# Single substitutions in a nanobody modelled against archease

The target was archease from a Planctomycetota bacterium, possibly a single domain of the full protein. The site comprised a helical stretch of acidic and aromatic residues, together with neighbouring loops and a strand. The binder was a nanobody (VHH), and both chains were numbered sequentially as shown, without an antibody numbering scheme.

Target sequence: MRSFEILEHTADVGLRAWGDSLAELLVACAEGMFSILVAGSDVAERAELDIELEAEDAEELVHLWLRELLFRFDAEGFLPARFELHEATPTRLHATCRGESFDPARHRGGTEVKAVTRHDFTVQHGPGGWTAEVLLDV

Starting nanobody sequence: QVQLQESGGGLVQPGGSLRLSCAASGSTSGLSSMGWYRQAPGKQRELVAAILINGVAFYADSVKGRFTISRDNAKNTVYLQMNSLKPEDTAVYYCTAISTRDRERYWGQGTQVTVSS

This is the structural model for those sequences.
């Protein structure tokens, strides 16, 4: 099980996410960021993107994950619809993202995200699962 | 590496038009999106328009209907046609391009656009 919520700030947007596992947390973070980038649009599974990452810890892993997805959105307009996490540890990620490139006939843009900041970035693992707090520079 | 060279800026009257060009050179085989940002004095740099390699374009709300972005993939060049210019469009306009091969965003040096009577 996973979820997220968007926290509004004066100049930036906050994202808080939860997951029963690290894999669910990673998906919740991605879903949260794309809810800001694209407004209420259906995304078809027409292409795929393979992502492999290595990190020092879970905070860096989640940060690198969101940075990679943002990079692919900025570069190619990639919108993920479905995530298949083949490996998700605090130090390694291997995922296949299925989705499509942004198409203005079918999708509506939301708010530009300039960066996934490191400010107030946290990832915590407790008895109830995983949580993350992320500040997006908009 | 990719080098970006802007041209076409200048001084124009309100209601006038300008066309900016930006040519990419160097390691251009990995270029994907290209576009324009602008920065007015005392303001943060903001997106004006971006265009993907497949021709899909994005525009800031403030320029929709007045500005048109296009690209020539064979020449690795992006253009910004700016019509119905207003004093608030005054800024330094920066060309940008993303290379998926280099995994980098590149910036030009900027070109000044001034809209005044």
């Amino acid at each position: 099980m996973r979820s997220f919520e968007i926290l509004e700030h004066t100049a930036d947007v906050g994202l808080r996410a939860w997951g029963d596992s690290l894999a669910e947390l990673l998906v919740a973070c991605a879903e949260g960021m794309f809810s800001i980038l694209v407004a209420g649009s259906d995304v078809a599974e027409r292409a795929e993107l393979d992502i492999e990452l290595e990190a020092e810890d879970a905070e860096e892993l989640v940060h690198l994950w969101l940075r990679e997805l943002l990079f692919r959105f900025d570069a190619e307009g990639f919108l993920p619809a479905r995530f298949e996490l083949h490996e998700a540890t605090p130090t390694r990620l291997h995922a296949t993202c299925r989705g499509e490139s942004f198409d203005p006939a079918r999708h509506r843009g939301g708010t530009e995200v300039k960066a996934v900041t490191r400010h107030d970035f946290t990832v915590q693992h407790g008895p109830g699962g995983w949580t993350a707090e992320v500040l997006l520079d908009v | 590496q990719v080098q970006l060279q802007e041209s076409g800026g200048g001084l124009v009257q309100p209601g006038g038009s300008l066309r900016l060009s930006c040519a990419a050179s160097g390691s251009t085989s990995g270029l994907s999106s290209m576009g324009w940002y602008r920065q007015a004095p005392g303001k943060q740099r903001e997106l004006v328009a971006a265009i993907l390699i497949n021709g899909v374009a994005f525009y800031a709300d403030s320029v929709k209907g007045r500005f048109t972005i296009s690209r020539d993939n064979a020449k690795n060049t992006v253009y910004l046609q700016m019509n119905s210019l207003k004093p608030e469009d005054t800024a330094v306009y920066y060309c940008t391009a993303i290379s998926t091969r280099d995994r980098e965003r590149y910036w030009g040096q900027g070109t000044q656009v001034t809209v005044s009577s």

All structures and binding changes described here were computational predictions, not experimental observations. Each design added one substitution to the current lead, initially the starting nanobody, and was compared with that lead.

## 1. Design V56M

V56M appeared to impair predicted binding severely. The binder's Val56, in CDR2, had rested against target Pro104, but the methionine variant could not be placed reliably on the target. The longer, more flexible side chain may have fitted poorly beside this loop. The lead was unchanged.

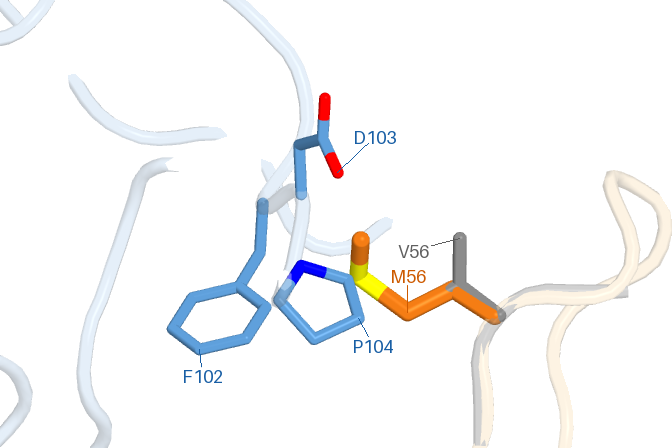
V56M laid onto the earlier design's pose, with the old side chain in gray, the new one in orange and target Phe102, Asp103 and Pro104 in blue. These views use one predicted model apiece and draw its polar contacts as dashes; a bond that most other predictions lack is treated as absent in the text.

## 2. Design R103N

The R103N variant looked, in the prediction, like a far worse binder than the current lead. Arg103 in CDR3 had formed a salt bridge with target Glu68 and lain against Phe71, although close to the like charge of Arg72. No dependable binding mode emerged with asparagine, which presumably lacked the charge and reach to replace those contacts. Arginine was retained.

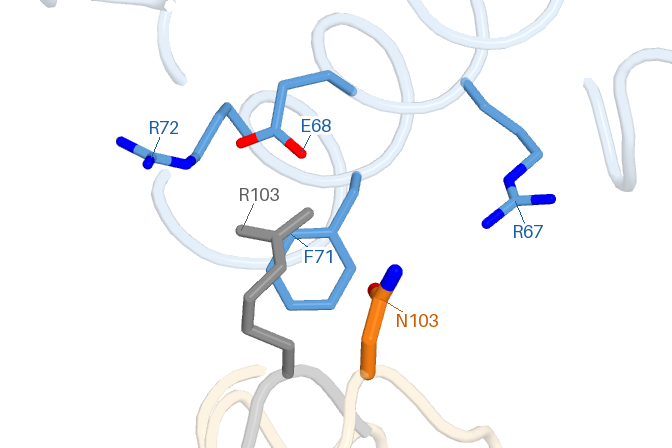
R103N with target Arg67, Glu68, Phe71 and Arg72.

## 3. Design R105K

R105K rendered the modelled binder stickier toward the target. Arg105 in CDR3 had formed a salt bridge with target Asp74, whereas lysine kept the positive charge but made no persistent target contact. The contacts therefore did not explain the gain. This design became the current lead.

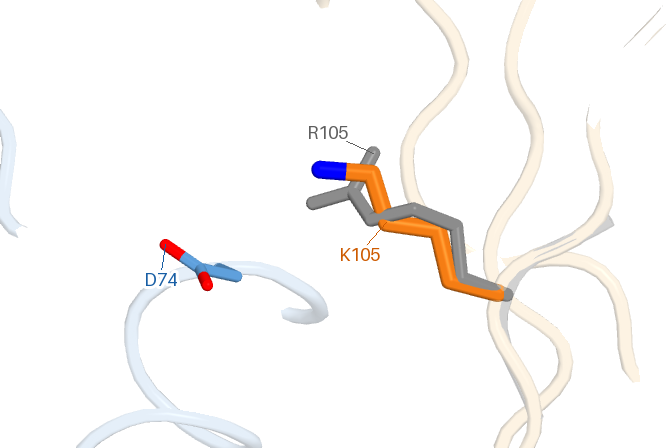
R105K with target Asp74.

## 4. Design L52Y

Our model estimated that L52Y boosted binding. Leu52 in CDR2 had touched target Glu76 and Gly77. Tyrosine kept both contacts, added Ala75 and hydrogen-bonded to the backbone of Phe73, while the binder's Phe58 gained contact with target Gly109. A broad ring tipped with a hydroxyl probably suited this patch because it could both cover the surface and reach a polar backbone group. L52Y was carried forward.

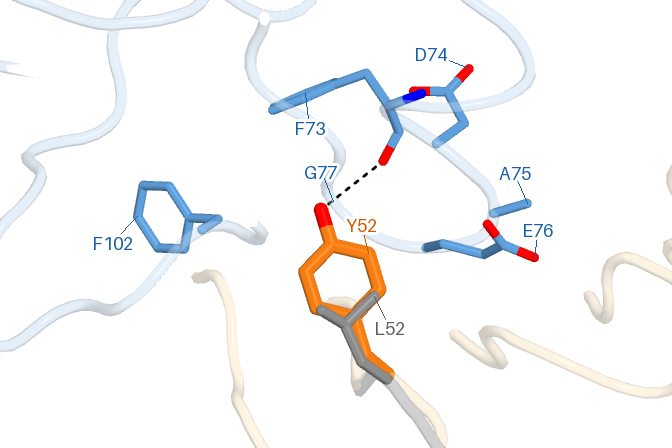
L52Y with target Phe73, Asp74, Ala75, Glu76, Gly77 and Phe102.

## 5. Design V56N

V56N was predicted to make the binder more potent at binding the target than the current lead. Like valine, Asn56 sat against target Pro104, but it also hydrogen-bonded to the backbone of Phe102. Taken with the methionine result, this suggested that the loop favored a compact polar group over added hydrophobic length. V56N joined the lead.

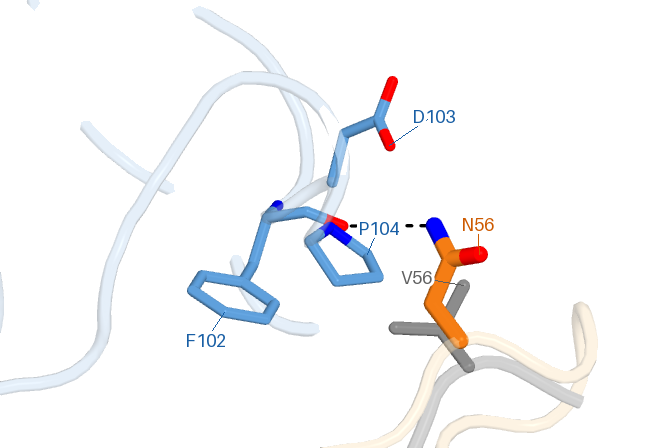
V56N with target Phe102, Asp103 and Pro104.

## 6. Design S33P

S33P appeared to weaken predicted binding greatly. Ser33 in CDR1 had hydrogen-bonded to the backbone of target Asp74, touched Ala75 and shared a backbone-to-backbone hydrogen bond with it. The proline variant had no well-defined placement. Proline lacks both a hydroxyl and a backbone NH and restricts loop geometry, any of which could have disrupted this pairing. Serine was kept.

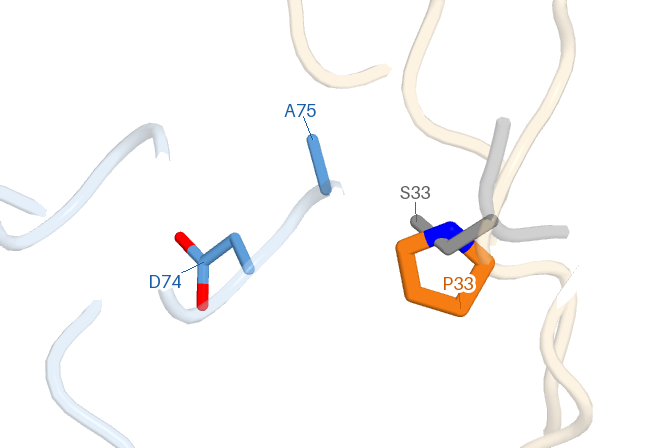
S33P with target Asp74 and Ala75.

## 7. Design I98Y

The I98Y variant was modelled as a much poorer binder than the current lead. Ile98 in CDR3 had nestled against target Phe71, Asp74 and Ala75, and with tyrosine the complex could not be predicted with confidence. The ring may have been too large for the space against the helix. The substitution was not adopted.

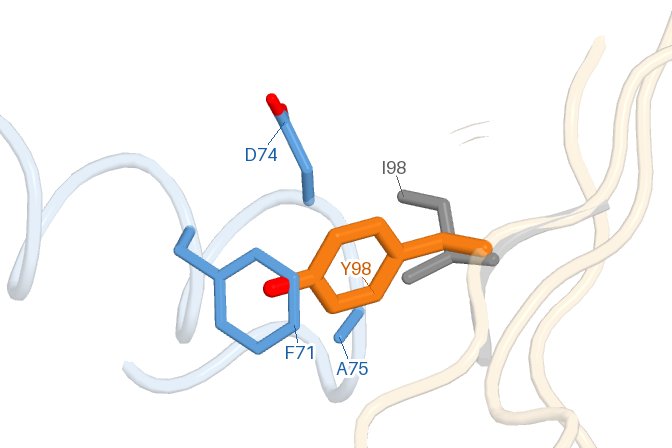
I98Y laid onto the earlier design's pose, with target Phe71, Asp74 and Ala75.

## 8. Design F58L

In the model, F58L made the binder adhere more strongly to the target. Phe58 in CDR2 had contacted target Phe102 and Gly109. Leucine kept Phe102 and exchanged Gly109 for Phe73, so the smaller, branched side chain may have fitted better against the two hydrophobic rings. This design became the current lead, carrying R105K, L52Y, V56N and F58L.

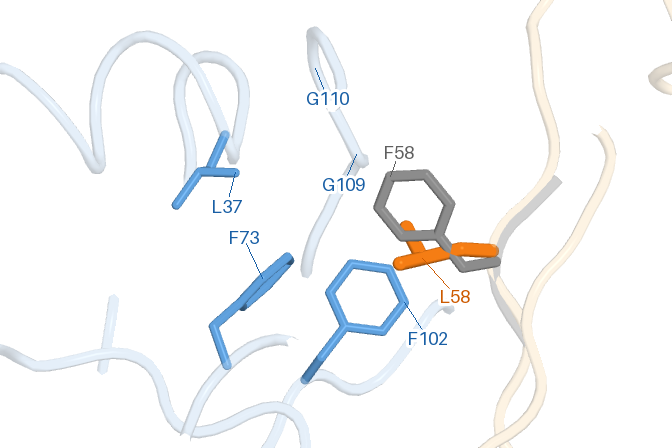
F58L with target Leu37, Phe73, Phe102, Gly109 and Gly110.

## 9. Design S33T

Our model estimated that S33T left binding essentially unchanged. Threonine hydrogen-bonded to the backbones of target Asp74 and Ala75, although serine's backbone-to-backbone bond and close packing with Ala75 were no longer seen. The binder's Thr100 also lost contact with target Phe71. The conserved hydroxyl plausibly preserved enough of the anchoring to offset these changes. The lead kept serine.

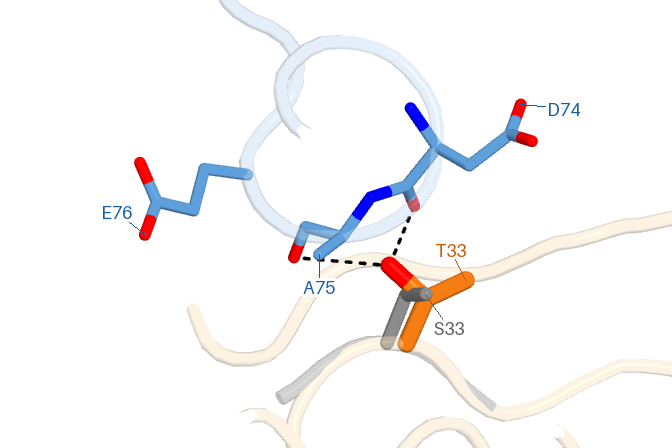
S33T with target Asp74, Ala75 and Glu76.

## 10. Design S33V

S33V was predicted to leave the binder far less potent at binding than the current lead. Serine's hydrogen bonds to target Asp74 and Ala75 gave way to an uncertain binding mode. Valine resembles threonine in shape but has a methyl in place of the hydroxyl. The results for serine, threonine, valine and proline thus all pointed to the hydroxyl as the important feature. S33V was discarded.

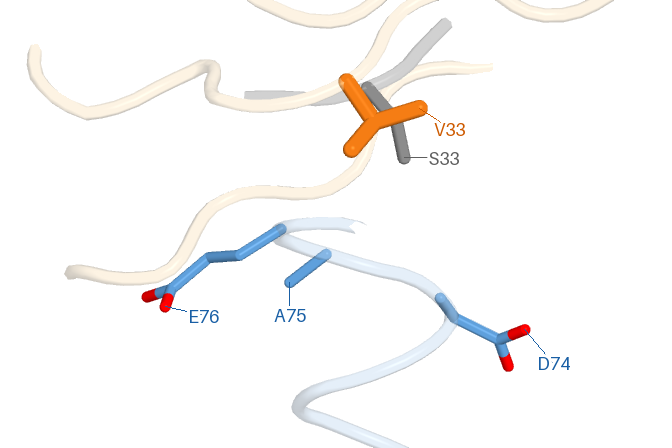
S33V with target Asp74, Ala75 and Glu76.

## 11. Design A57I

A57I appeared to impair modelled binding substantially. Both alanine and isoleucine at this CDR2 position only grazed target Phe102 and Pro104, so the contacts did not account for the loss. The added bulk might have disturbed the binder's own loop between Asn56 and Leu58. Alanine was retained.

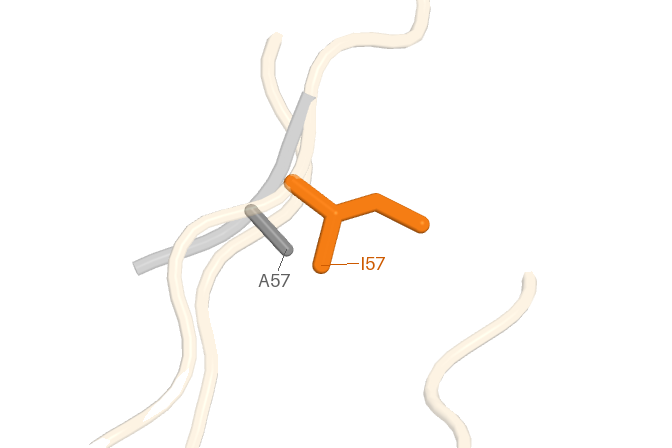
Close-up of A57I, with no target residue near enough to be drawn.

## 12. Design Y52I

The Y52I variant looked like a far weaker binder than the current lead in the prediction. In that lead, Tyr52 hydrogen-bonded to the backbone of target Phe73 and covered Ala75, Glu76, Gly77 and Phe102. Isoleucine merely brushed Ala75 and Glu76, and the binder shifted. Its Ser33 lost the backbone-to-backbone bond with target Ala75, and its framework Leu47 lost contact with target Glu112. Tyrosine, which was kept, therefore seemed to help position the wider interface.

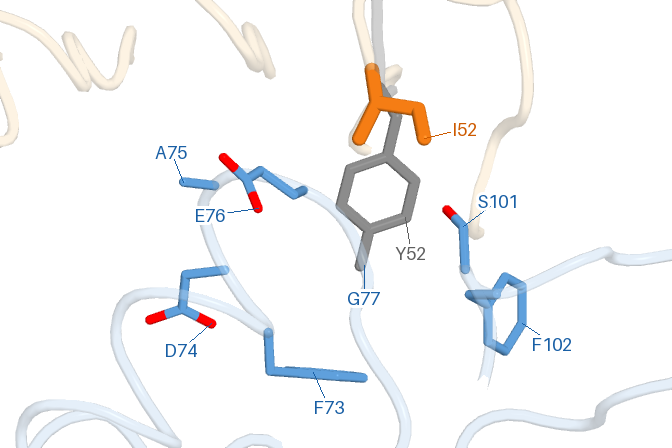
Y52I with target Phe73, Asp74, Ala75, Glu76, Gly77, Ser101 and Phe102.

## 13. Design I98Y

I98Y, now introduced into the lead containing F58L, again rendered the modelled binder much less sticky. This time tyrosine touched the same target residues as isoleucine, namely Phe71, Asp74 and Ala75, but the nanobody adopted a different orientation. Both results were consistent with a ring too bulky for the original arrangement. Isoleucine remained in place.

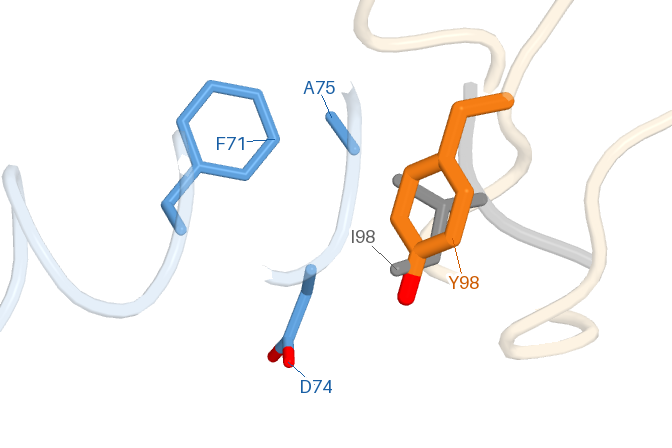
I98Y with target Phe71, Asp74 and Ala75.

## 14. Design T100Y

Our model estimated that T100Y diminished binding. Thr100 in CDR3 had touched target Phe71. Tyrosine kept that contact, extended over Ala75 and Glu76, and hydrogen-bonded to Glu76. These additions did not explain the decline, although loop strain or the cost of shielding glutamate from water might have outweighed them. The lead was unchanged.

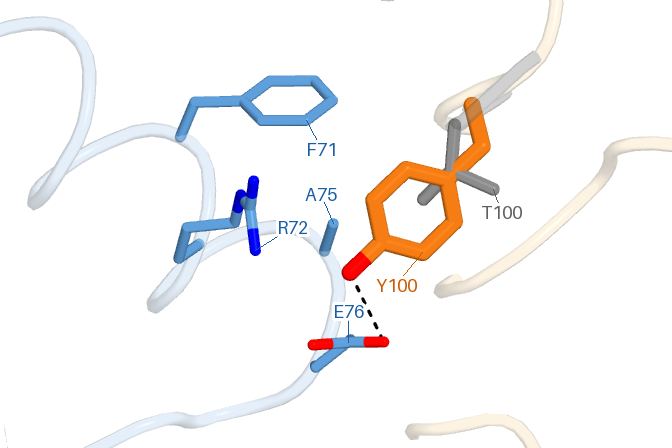
T100Y with target Phe71, Arg72, Ala75 and Glu76.

## 15. Design Y52M

Y52M was predicted to make the binder far less potent at binding than the current lead. Methionine contacted only target Glu76, giving up tyrosine's hydrogen bond to Phe73 and its contacts with Ala75, Gly77 and Phe102. The binder's Leu47 again lost target Glu112. Leucine, isoleucine and methionine had all fared worse than tyrosine, suggesting a need for its ring, its hydroxyl or both. Tyrosine was retained.

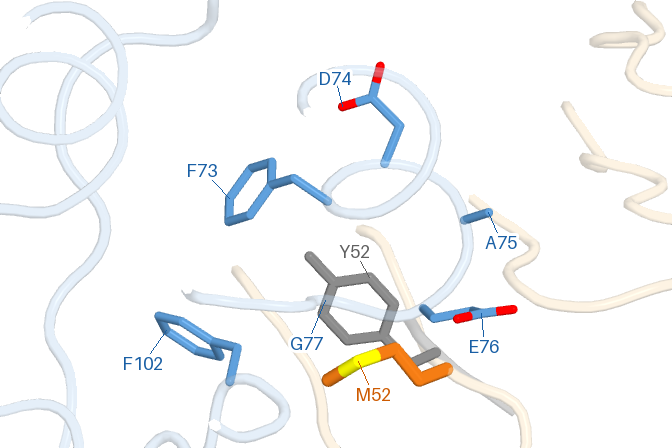
Y52M with target Phe73, Asp74, Ala75, Glu76, Gly77 and Phe102.

## Final design and requirements of the site

The best design was that from design 8, combining L52Y, V56N, F58L and R105K. It was predicted to bind far better than the starting nanobody, with a confidently modelled interface.

Final nanobody sequence: QVQLQESGGGLVQPGGSLRLSCAASGSTSGLSSMGWYRQAPGKQRELVAAIYINGNALYADSVKGRFTISRDNAKNTVYLQMNSLKPEDTAVYYCTAISTRDREKYWGQGTQVTVSS

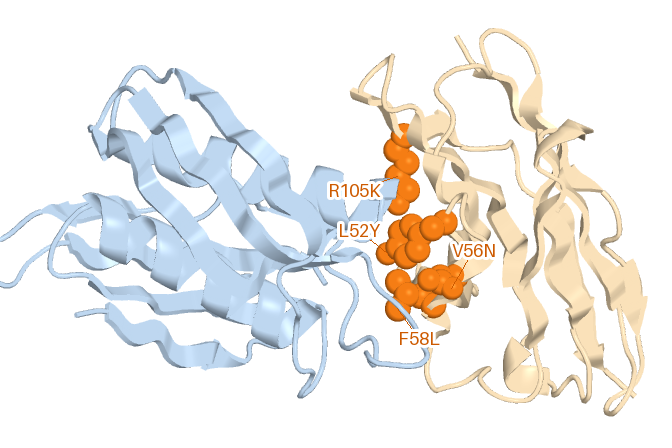
The whole final complex, with the target in pale blue, the binder in pale orange and side chains differing from the start as orange spheres.

Several modelled contacts were never tested by substitution. The binder's Ser32 hydrogen-bonded to the backbone of target Ala75. In the framework, Tyr37 and Leu47 engaged target Glu112, the Arg45 backbone hydrogen-bonded to Lys114, and Asp61 formed a salt bridge with Arg108, which also lay near the like charge of the binder's Lys64.

The predictions favored a binder that hydrogen-bonded to the target's exposed backbone, using a small hydroxyl side chain at position 33 for Asp74 and Ala75, tyrosine at 52 for Phe73, and asparagine at 56 for Phe102. They also favored moderately sized hydrophobic residues, with leucine at 58 against target Phe73 and Phe102 and isoleucine at 98 against Phe71, Asp74 and Ala75. Arginine was preferred at 103, opposite target Glu68, whereas lysine sufficed at 105 without a salt bridge and was predicted to do better. The models disfavored proline or valine at 33, leucine, isoleucine or methionine at 52, asparagine at 103, and the bulkier replacements tested at 56, 57, 98 and 100, methionine, isoleucine and tyrosine, even where extra contacts formed.